User: The target is the DNA processing protein DprA from Sutterella: MPGLTPEALFKLLPEDVRILARDDADYPSAFALLKDAPEVLVCEGDPTLLECEATVSIVGSRNASEARTASTFEAAQGLAERGFTVVSGLAAGIDRAAHEGALAARRPSGAVGRTAAVLGTPLAAPWPEENAELARRIARDGVLLSEAPQAAGLSFTPEARTASLHARNRLVAALGRGTLVMAAESGSSTLIEARAALALGKTVLIWHEAAGDSGARELLDEYRESPERVRVVASADEVAELLSPWQEVWWL

The starting design is a 68-residue minibinder: SERIDPEQKRELKYLLHMIIGLEAAGNLSPAVQSLGARLRALYKNIDRATVEELAEARRRFEEIQASL

The two are predicted to dock like this:
């Protein structure tokens, strides 16, 4: 459904969709790190998943190989089983695999694993369209977030969508305690997102299969004298160990 | 003078979200700028916002929408 007006979108907005301003209790506290945090955020599902549990952002290319998407599914599943909320952007390829892996996990409570998707489009119009069913599953078992502009009488042009998808990536970077890179070539938006996470003071973890990718090699070379900032990892256990909030408490 | 209820607070936030969308799309007409400032002021003091104030903001939004 293309050009629903903002008034029509409000009238169709389900009662359980939350509209969060910066000082609302469920506004993600991680966005305090951003100089350009959204004034208003629209949310469907349970935003407390971002406050009560460890989080990991998983990023990578939209056209990643089947081997990389399989590894992403397995890593995300393992992290979700270990109590992490998997954060990604609902894009094709790596993002999709990360969300699906998290939803395949079973938590100790018996519930499915949890994931958060940050959309670059309105909640009613997930992008890409083939991920719309996945978005509904995430709304049910996790959380969808969107800052995407709703403009009265404006169609969502391809250019505006591209800009919103790029802007969205800073929110993905902010929400994770760290960022796991599954595929990153030189010049990619994935590399830009990883650098955004580093600029926020966070650790970037490079999956071992991605360590040879041109963008990942750039990061590893750039940070060779600060290996605690950019590391190669080979398992969900290793990621969980490095990003667990409870391990930091024990060693501080 | 009646204070807005929780559903009306939700609507006020959504109007603010929509005006922010117009600003981000480059619409900086005097009407958009004025309503944006008004909605931010109403939100800042949301527990004192009245039904009449919300209704006026809604009408102003609809006028902007009709002019696009």
């Amino acid at each position: 459904m293309p050009g629903l007006t903002p008034e029509a979108l409000f009238k169709l907005l389900p009662e359980d969709v939350r509209i969060l301003a910066r000082d609302d209790a469920d506004y993600p506290s991680a966005f305090a790190l951003l100089k350009d945090a959204p004034e208003v955020l629209v949310c469907e599902g349970d935003p407390t998943l971002l406050e009560c549990e460890a989080t990991v952002s998983i990023v990578g290319s939209r056209n990643a190989s089947e081997a990389r998407t399989a590894s992403t599914f397995e890593a995300a599943q393992g992290l979700a089983e270990r109590g992490f909320t998997v954060v990604s952007g609902l894009a094709a390829g790596i993002d999709r695999a990360a969300h699906e892996g998290a939803l395949a996990a079973r938590r100790p409570s018996g519930a499915v694993g949890r994931t958060a998707a940050v959309l670059g489009t309105p909640l009613a119009a997930p992008w890409p369209e083939e991920n719309a069913e996945l978005a509904r599953r995430i709304a049910r078992d996790g959380v969808l977030l969107s800052e995407a502009p709703q403009a009265a009488g404006l169609s969502f042009t391809p250019e505006a969508r591209t800009a919103s998808l790029h802007a969205r990536n800073r929110l993905v970077a902010a929400l994770g305690r760290g960022t796991l890179v599954m595929a990153a070539e030189s010049g990619s938006s994935t590399l830009i997102e990883a650098r955004a996470a580093l600029a926020l003071g966070k650790t970037v973890l490079i999956w071992h299969e991605a360590a040879g990718d041109s963008g990942a090699r750039e990061l590893l070379d750039e940070y060779r004298e600060s290996p605690e900032r950019v590391r190669v990892v080979a398992s969900a256990d290793e990621v969980a160990e490095l990003l667990s909030p409870w391990q930091e408490v024990w060693w501080l | 003078s009646e204070r807005i209820d929780p559903e009306q607070k939700r609507e006020l936030k959504y109007l603010l979200h929509m005006i922010i969308g117009l600003e981000a799309a480059g619409n900086l007409s005097p009407a958009v700028q004025s309503l944006g400032a008004r909605l931010r002021a109403l939100y800042k003091n949301i527990d004192r916002a009245t039904v009449e104030e919300l209704a006026e903001a809604r009408r102003r939004f609809e006028e902007i929408q009709a002019s696009l």

Where does it sit on the target?

Reply: None of these binders has been made or assayed, so structures and outcomes alike are computed. The site spans a target helix carrying P6, L9 and F10, strand residues I19, A21, V40 and V42, and loops bearing the acidic D23, D24 and E39. The binder's first helix makes most of the contacts, its second meets the acidic residues, and its third reaches target P6.

User: What does G21N do in the binder's first helix?

Reply: Computed binding drops sharply. Binder G21 only grazes target P149, and with asparagine the binder cannot be placed reliably. There may be too little room for a side chain beside that loop.

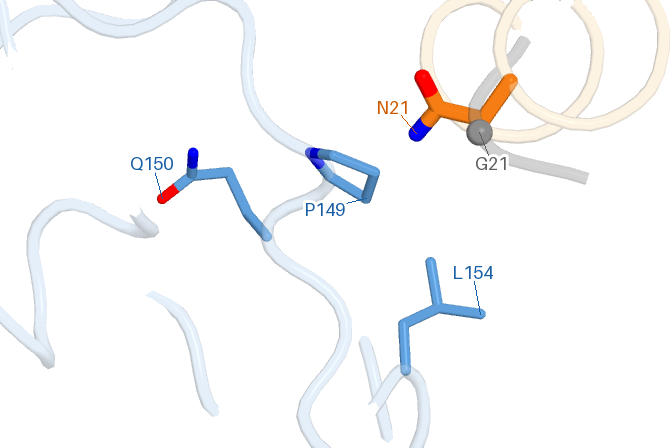
G21N is shown near target P149, Q150 and L154, with the old residue gray, the new one orange and the target's residues blue. Throughout, dashed lines are the polar contacts of just the one model drawn; the description keeps to bonds found in a majority of the models.

User: And E7D, earlier in that helix?

Reply: It is predicted to diminish binding. Binder E7 brushes target F10, while the aspartate design has no dependable pose. The mutation keeps the charge and shortens the side chain, and so faint a contact does not explain the loss.

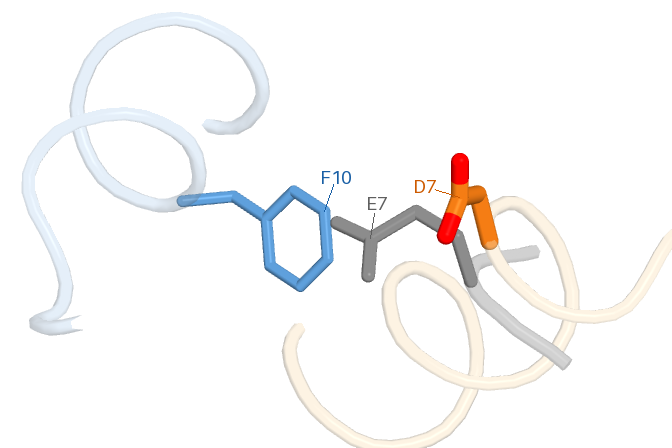
Binder mutation E7D is shown beside target F10.

User: What about I20G, also in the first helix?

Reply: Computed binding goes up, making this the best design so far. Binder I20 lay against target E39, whereas glycine has no lasting contact. Removing a hydrophobic group from beside a carboxylate may help the binder settle in this particular setting.

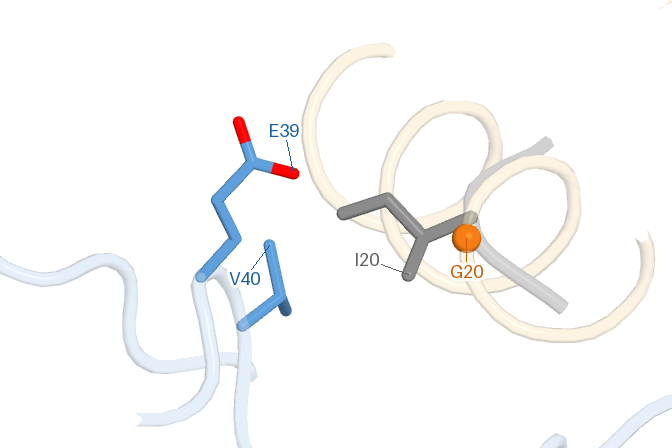
I20G is shown with target E39 and V40.

User: With G20 in place, how does F61M fare?

Reply: It is predicted to boost binding greatly and is carried forward. In the third helix, methionine rests on target P6 just as phenylalanine did. Elsewhere, binder Y14 gains a hydrogen bond to the backbone of target Q150, binder L16 meets target E39, and binder Q65 reaches target P6. Binder E23 also no longer sits near the like charge of target E39. A flexible side chain may let the helices seat better than a rigid ring does.

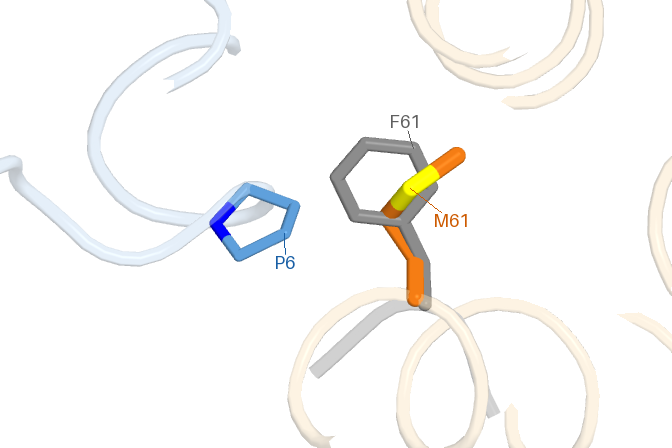
F61M is shown beside target P6.

User: What happens with E11F in the first helix?

Reply: It badly underperforms the best design so far in silico. Binder E11 touched target F10, and phenylalanine adds target L9 and L12. But the pose shifts, and binder R10 gives up its hydrogen bonds to the backbone of target P14 and V17 while forming a salt bridge with target D24. The added hydrophobic contact apparently fails to pay for the rearrangement.

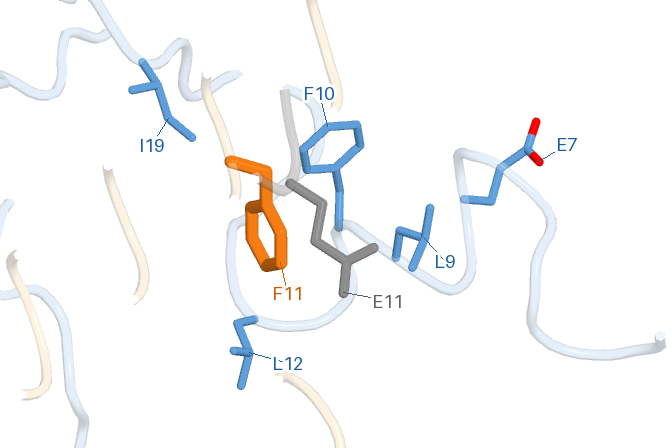
E11F is shown among target E7, L9, F10, L12 and I19.

User: And Q65Y in the third helix?

Reply: Computed binding goes down. Tyrosine keeps glutamine's contact with target P6, adds target A151 and A152, and hydrogen-bonds to the latter's backbone. Meanwhile, binder Y14 loses its bond to target Q150, and binder H17 trades target E147 for Q150. Those changes may outweigh the local gain.

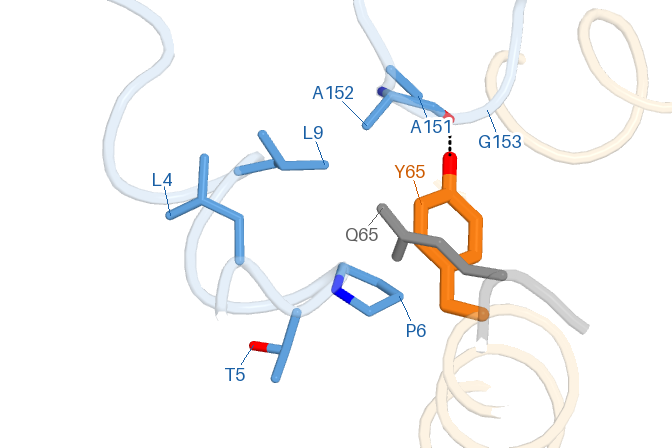
Q65Y is shown with target residues including P6, A151 and A152.

User: What if G20I puts the isoleucine back?

Reply: That is predicted to diminish binding strongly, so the best design so far keeps G20. Unlike glycine, isoleucine presses on target E39 and V40. Binder L16 and R40 stop packing against target E39, binder E23 returns to its vicinity, and binder Y14 loses its bond to target Q150. The cost seems to lie in how the surrounding residues accommodate the bulk.

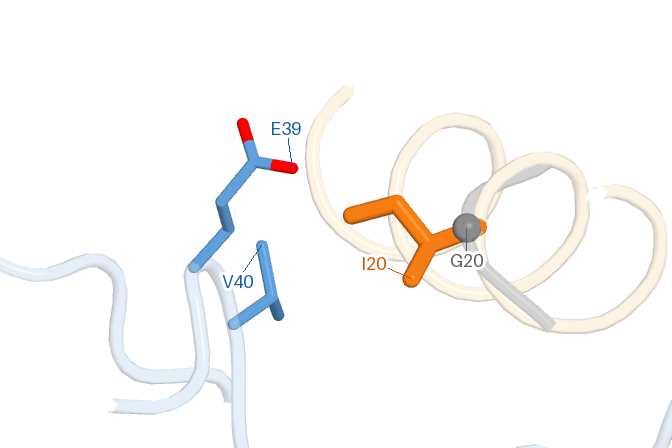
G20I is shown with target E39 and V40.

User: How about Y43N in the second helix?

Reply: Computed binding falls steeply. Binder Y43 lay against target A21 and D23 and hydrogen-bonded to D23, but with asparagine no convincing complex emerges. A short polar side chain may be a poor partner for target A21, and asparagine also tends to destabilize helices.

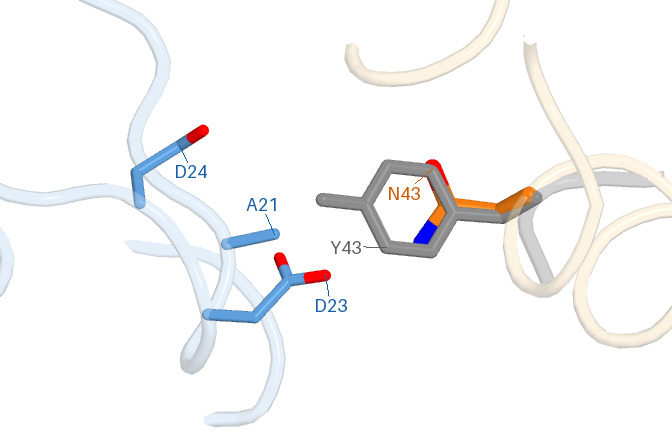
Y43N is laid onto the earlier design's pose, near target A21, D23 and D24.

User: What do E11Q and E62S do together?

Reply: The pair underperforms by a wide margin in silico. Binder E11 touched target F10, while E62, in the binder's third helix, met target T5 and P6 near the like charge of target E7. Removing that repulsion might seem helpful, yet the design has no reliable pose. Neither mutation can be singled out as the cause.

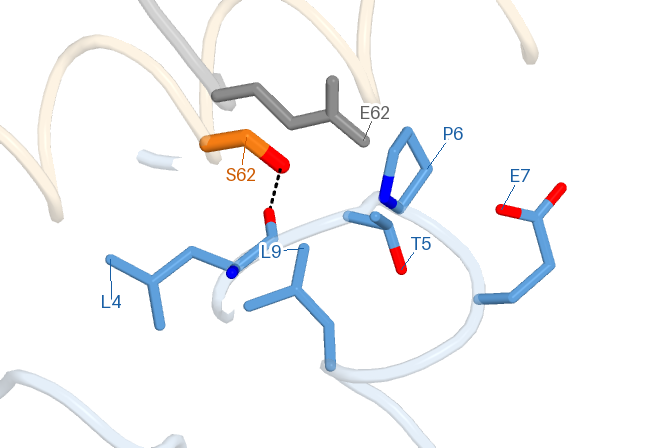
E62S is shown with target L4, T5, P6, E7 and L9.

User: And K13Y with L22Y, both in the first helix?

Reply: Predicted binding is much weaker, and the binder's placement becomes uncertain. Binder K13 had packed against target I19, hydrogen-bonded to its backbone and formed a salt bridge with target D24, while binder L22 touched target L154. Tyrosine cannot replace lysine's charge, which is a plausible cost, though either mutation could be responsible.

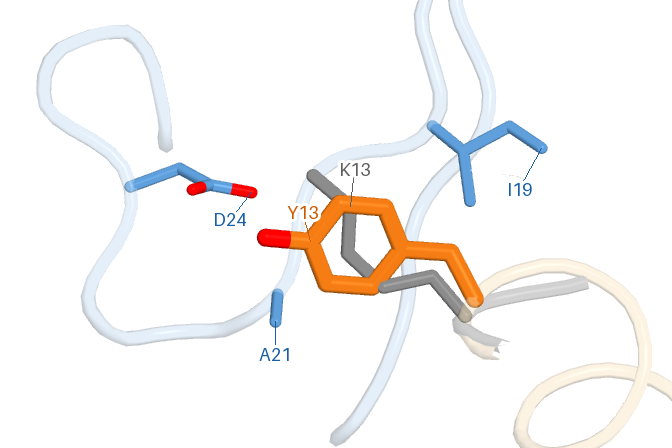
K13Y is laid onto the earlier design's pose, near target I19, A21 and D24.

User: What about combining E11F and Q65F?

Reply: Computed binding goes down a long way. Binder position 11 extends from target F10 to P6 and E7, and position 65 from target P6 to L9 and L154. However, binder M18 leaves target P6 for P149, and binder E23 again approaches target E39. E11F was already unfavorable alone, and the second ring does not rescue it.

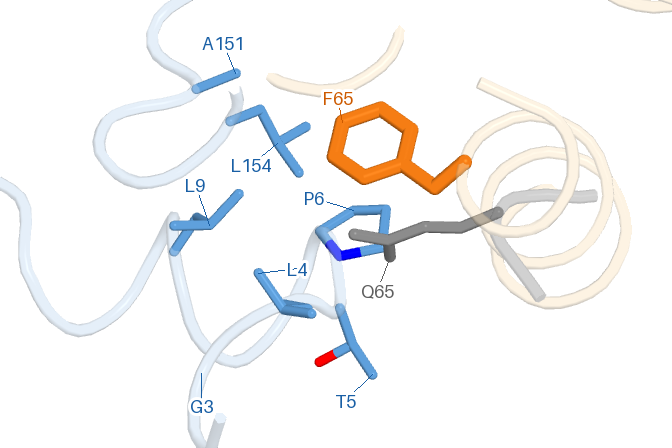
Q65F is shown with target residues including P6, L9 and L154.

User: How does Q65I compare with the best design so far?

Reply: It underperforms heavily in silico. Isoleucine touches target L9 in place of P6, binder E7 and R10 lose contact with target F10, and binder Y14 loses its bond to target Q150. Together with the tyrosine result, this suggests that slender, polar glutamine fits here better than a branched or aromatic residue.

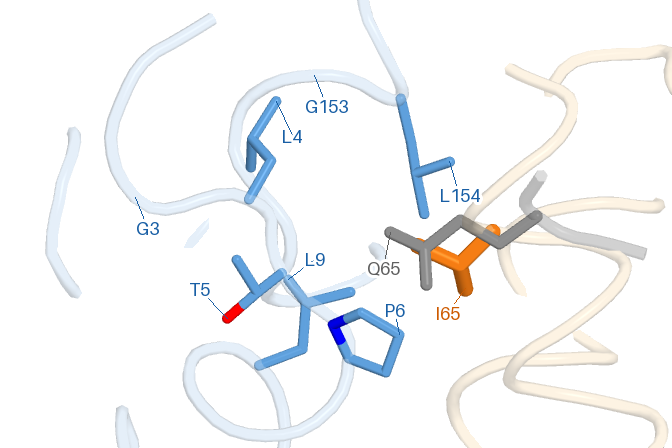
Q65I is shown with target residues including P6, L9 and L154.

User: What happens when G20I comes with Y43V?

Reply: The pair is predicted to boost binding, and this becomes the best design so far. Binder I20 gains contact with target E39 and V40, while V43 gives up tyrosine's contacts with target D23 and only skims A21. G20I alone was strongly unfavorable, so valine makes the difference when I20 is present, although its effect alongside G20 is unknown. A smaller residue at 43 may leave room for isoleucine, but the contacts do not explain the gain: binder Y14 still loses its bond to target Q150, and binder E23 still nears target E39.

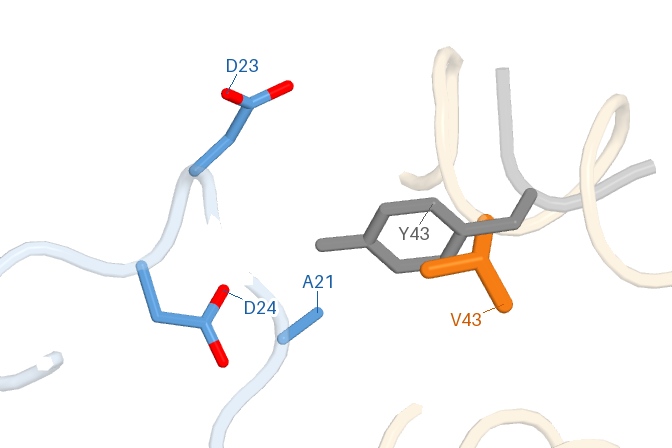
Y43V is shown with target A21, D23 and D24.

User: From there, what do Y14R and H17Y do in the first helix?

Reply: Computed binding declines. Binder Y14 covered target L9, F10, L13 and I19, of which arginine retains only I19. Binder Y17 keeps histidine's contacts, adding target L13 and a hydrogen bond to the backbone of target Q150. Lost hydrophobic packing at 14 may outweigh those additions, but the two effects are not separated.

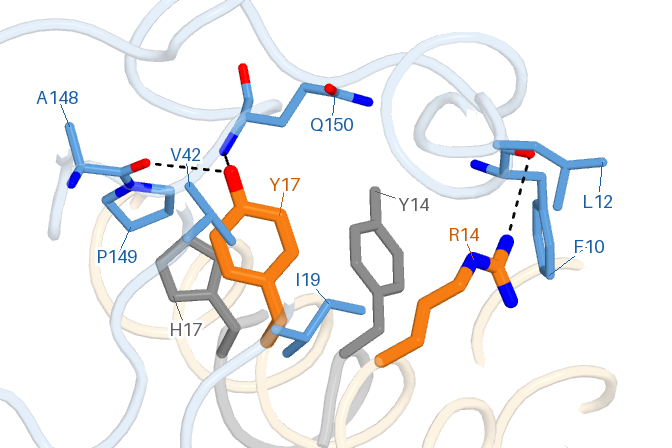
H17Y and Y14R are shown with target residues including F10, I19, V42 and Q150.

User: And Y14K by itself?

Reply: It is predicted to diminish binding greatly. Lysine retains target F10 and I19 but loses L9 and L13, and binder E7 and R10 also come away from target F10. This hydrophobic patch probably prefers a broad ring to a thin, charged chain.

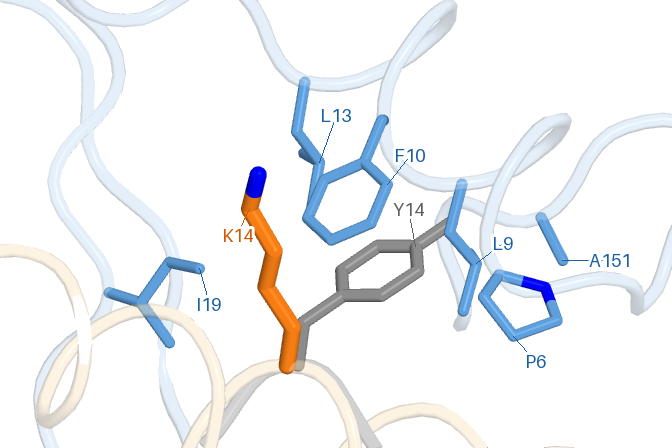
Y14K is shown with target residues including L9, F10, L13 and I19.

User: What about M18R, a turn further along?

Reply: It underperforms in silico. Binder M18 sat against target P6, whereas arginine only brushes P6 and L9, and binder Y14 loses target L13. A charged group seems ill suited to this nonpolar surface.

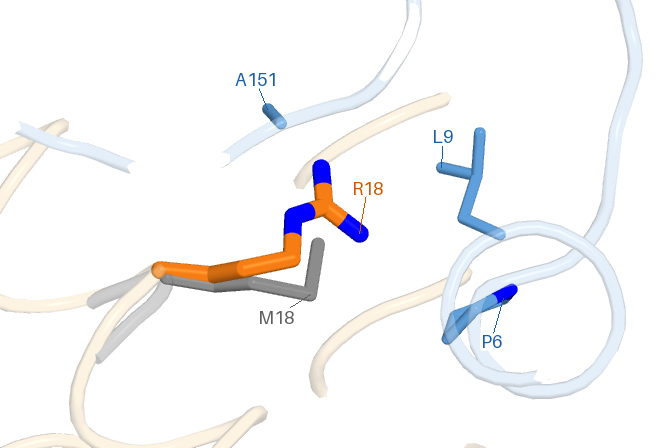
M18R is shown with target P6, L9 and A151.

User: Which design is best overall?

Reply: It carries F61M and Y43V, with position 20 back at isoleucine, and it far outperforms the start in silico with a confidently modelled interface. Its sequence is: SERIDPEQKRELKYLLHMIIGLEAAGNLSPAVQSLGARLRALVKNIDRATVEELAEARRRMEEIQASL

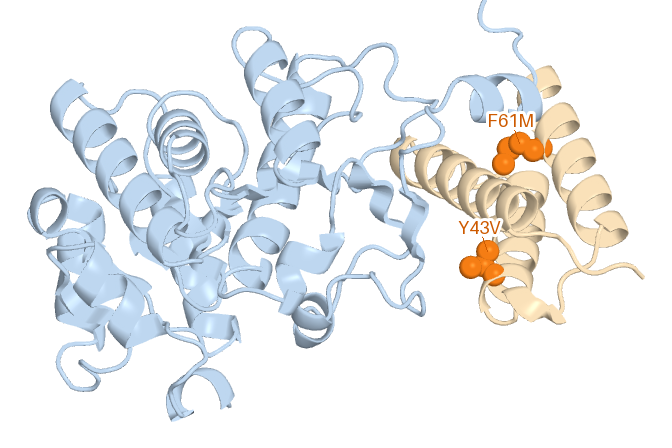
The final complex is shown with the target pale blue, the binder pale orange, and binder V43 and M61 as orange spheres.

User: So what does this target want from a binder?

Reply: The predictions favor a first helix that carries the interface. Binder Y14 covers the hydrophobic patch around target F10, and binder H17 lies on target V40 and V42. Binder R10 and K13 hydrogen-bond to the target's backbone, while binder K13, R40 and K44 offer positive charges to target D24, E39 and D23, respectively. Around target P6, the favored binder residues are methionine at 18 and 61 and glutamine at 65.

They also favor keeping binder G21, E7 and E11, and choosing positions 20 and 43 together: glycine does better than isoleucine alongside Y43, but I20 with V43 does best. They disfavor positive charge at 14 or 18, asparagine at 21 or 43, and bulky hydrophobic residues at 11 or 65, even when these touch more of the target.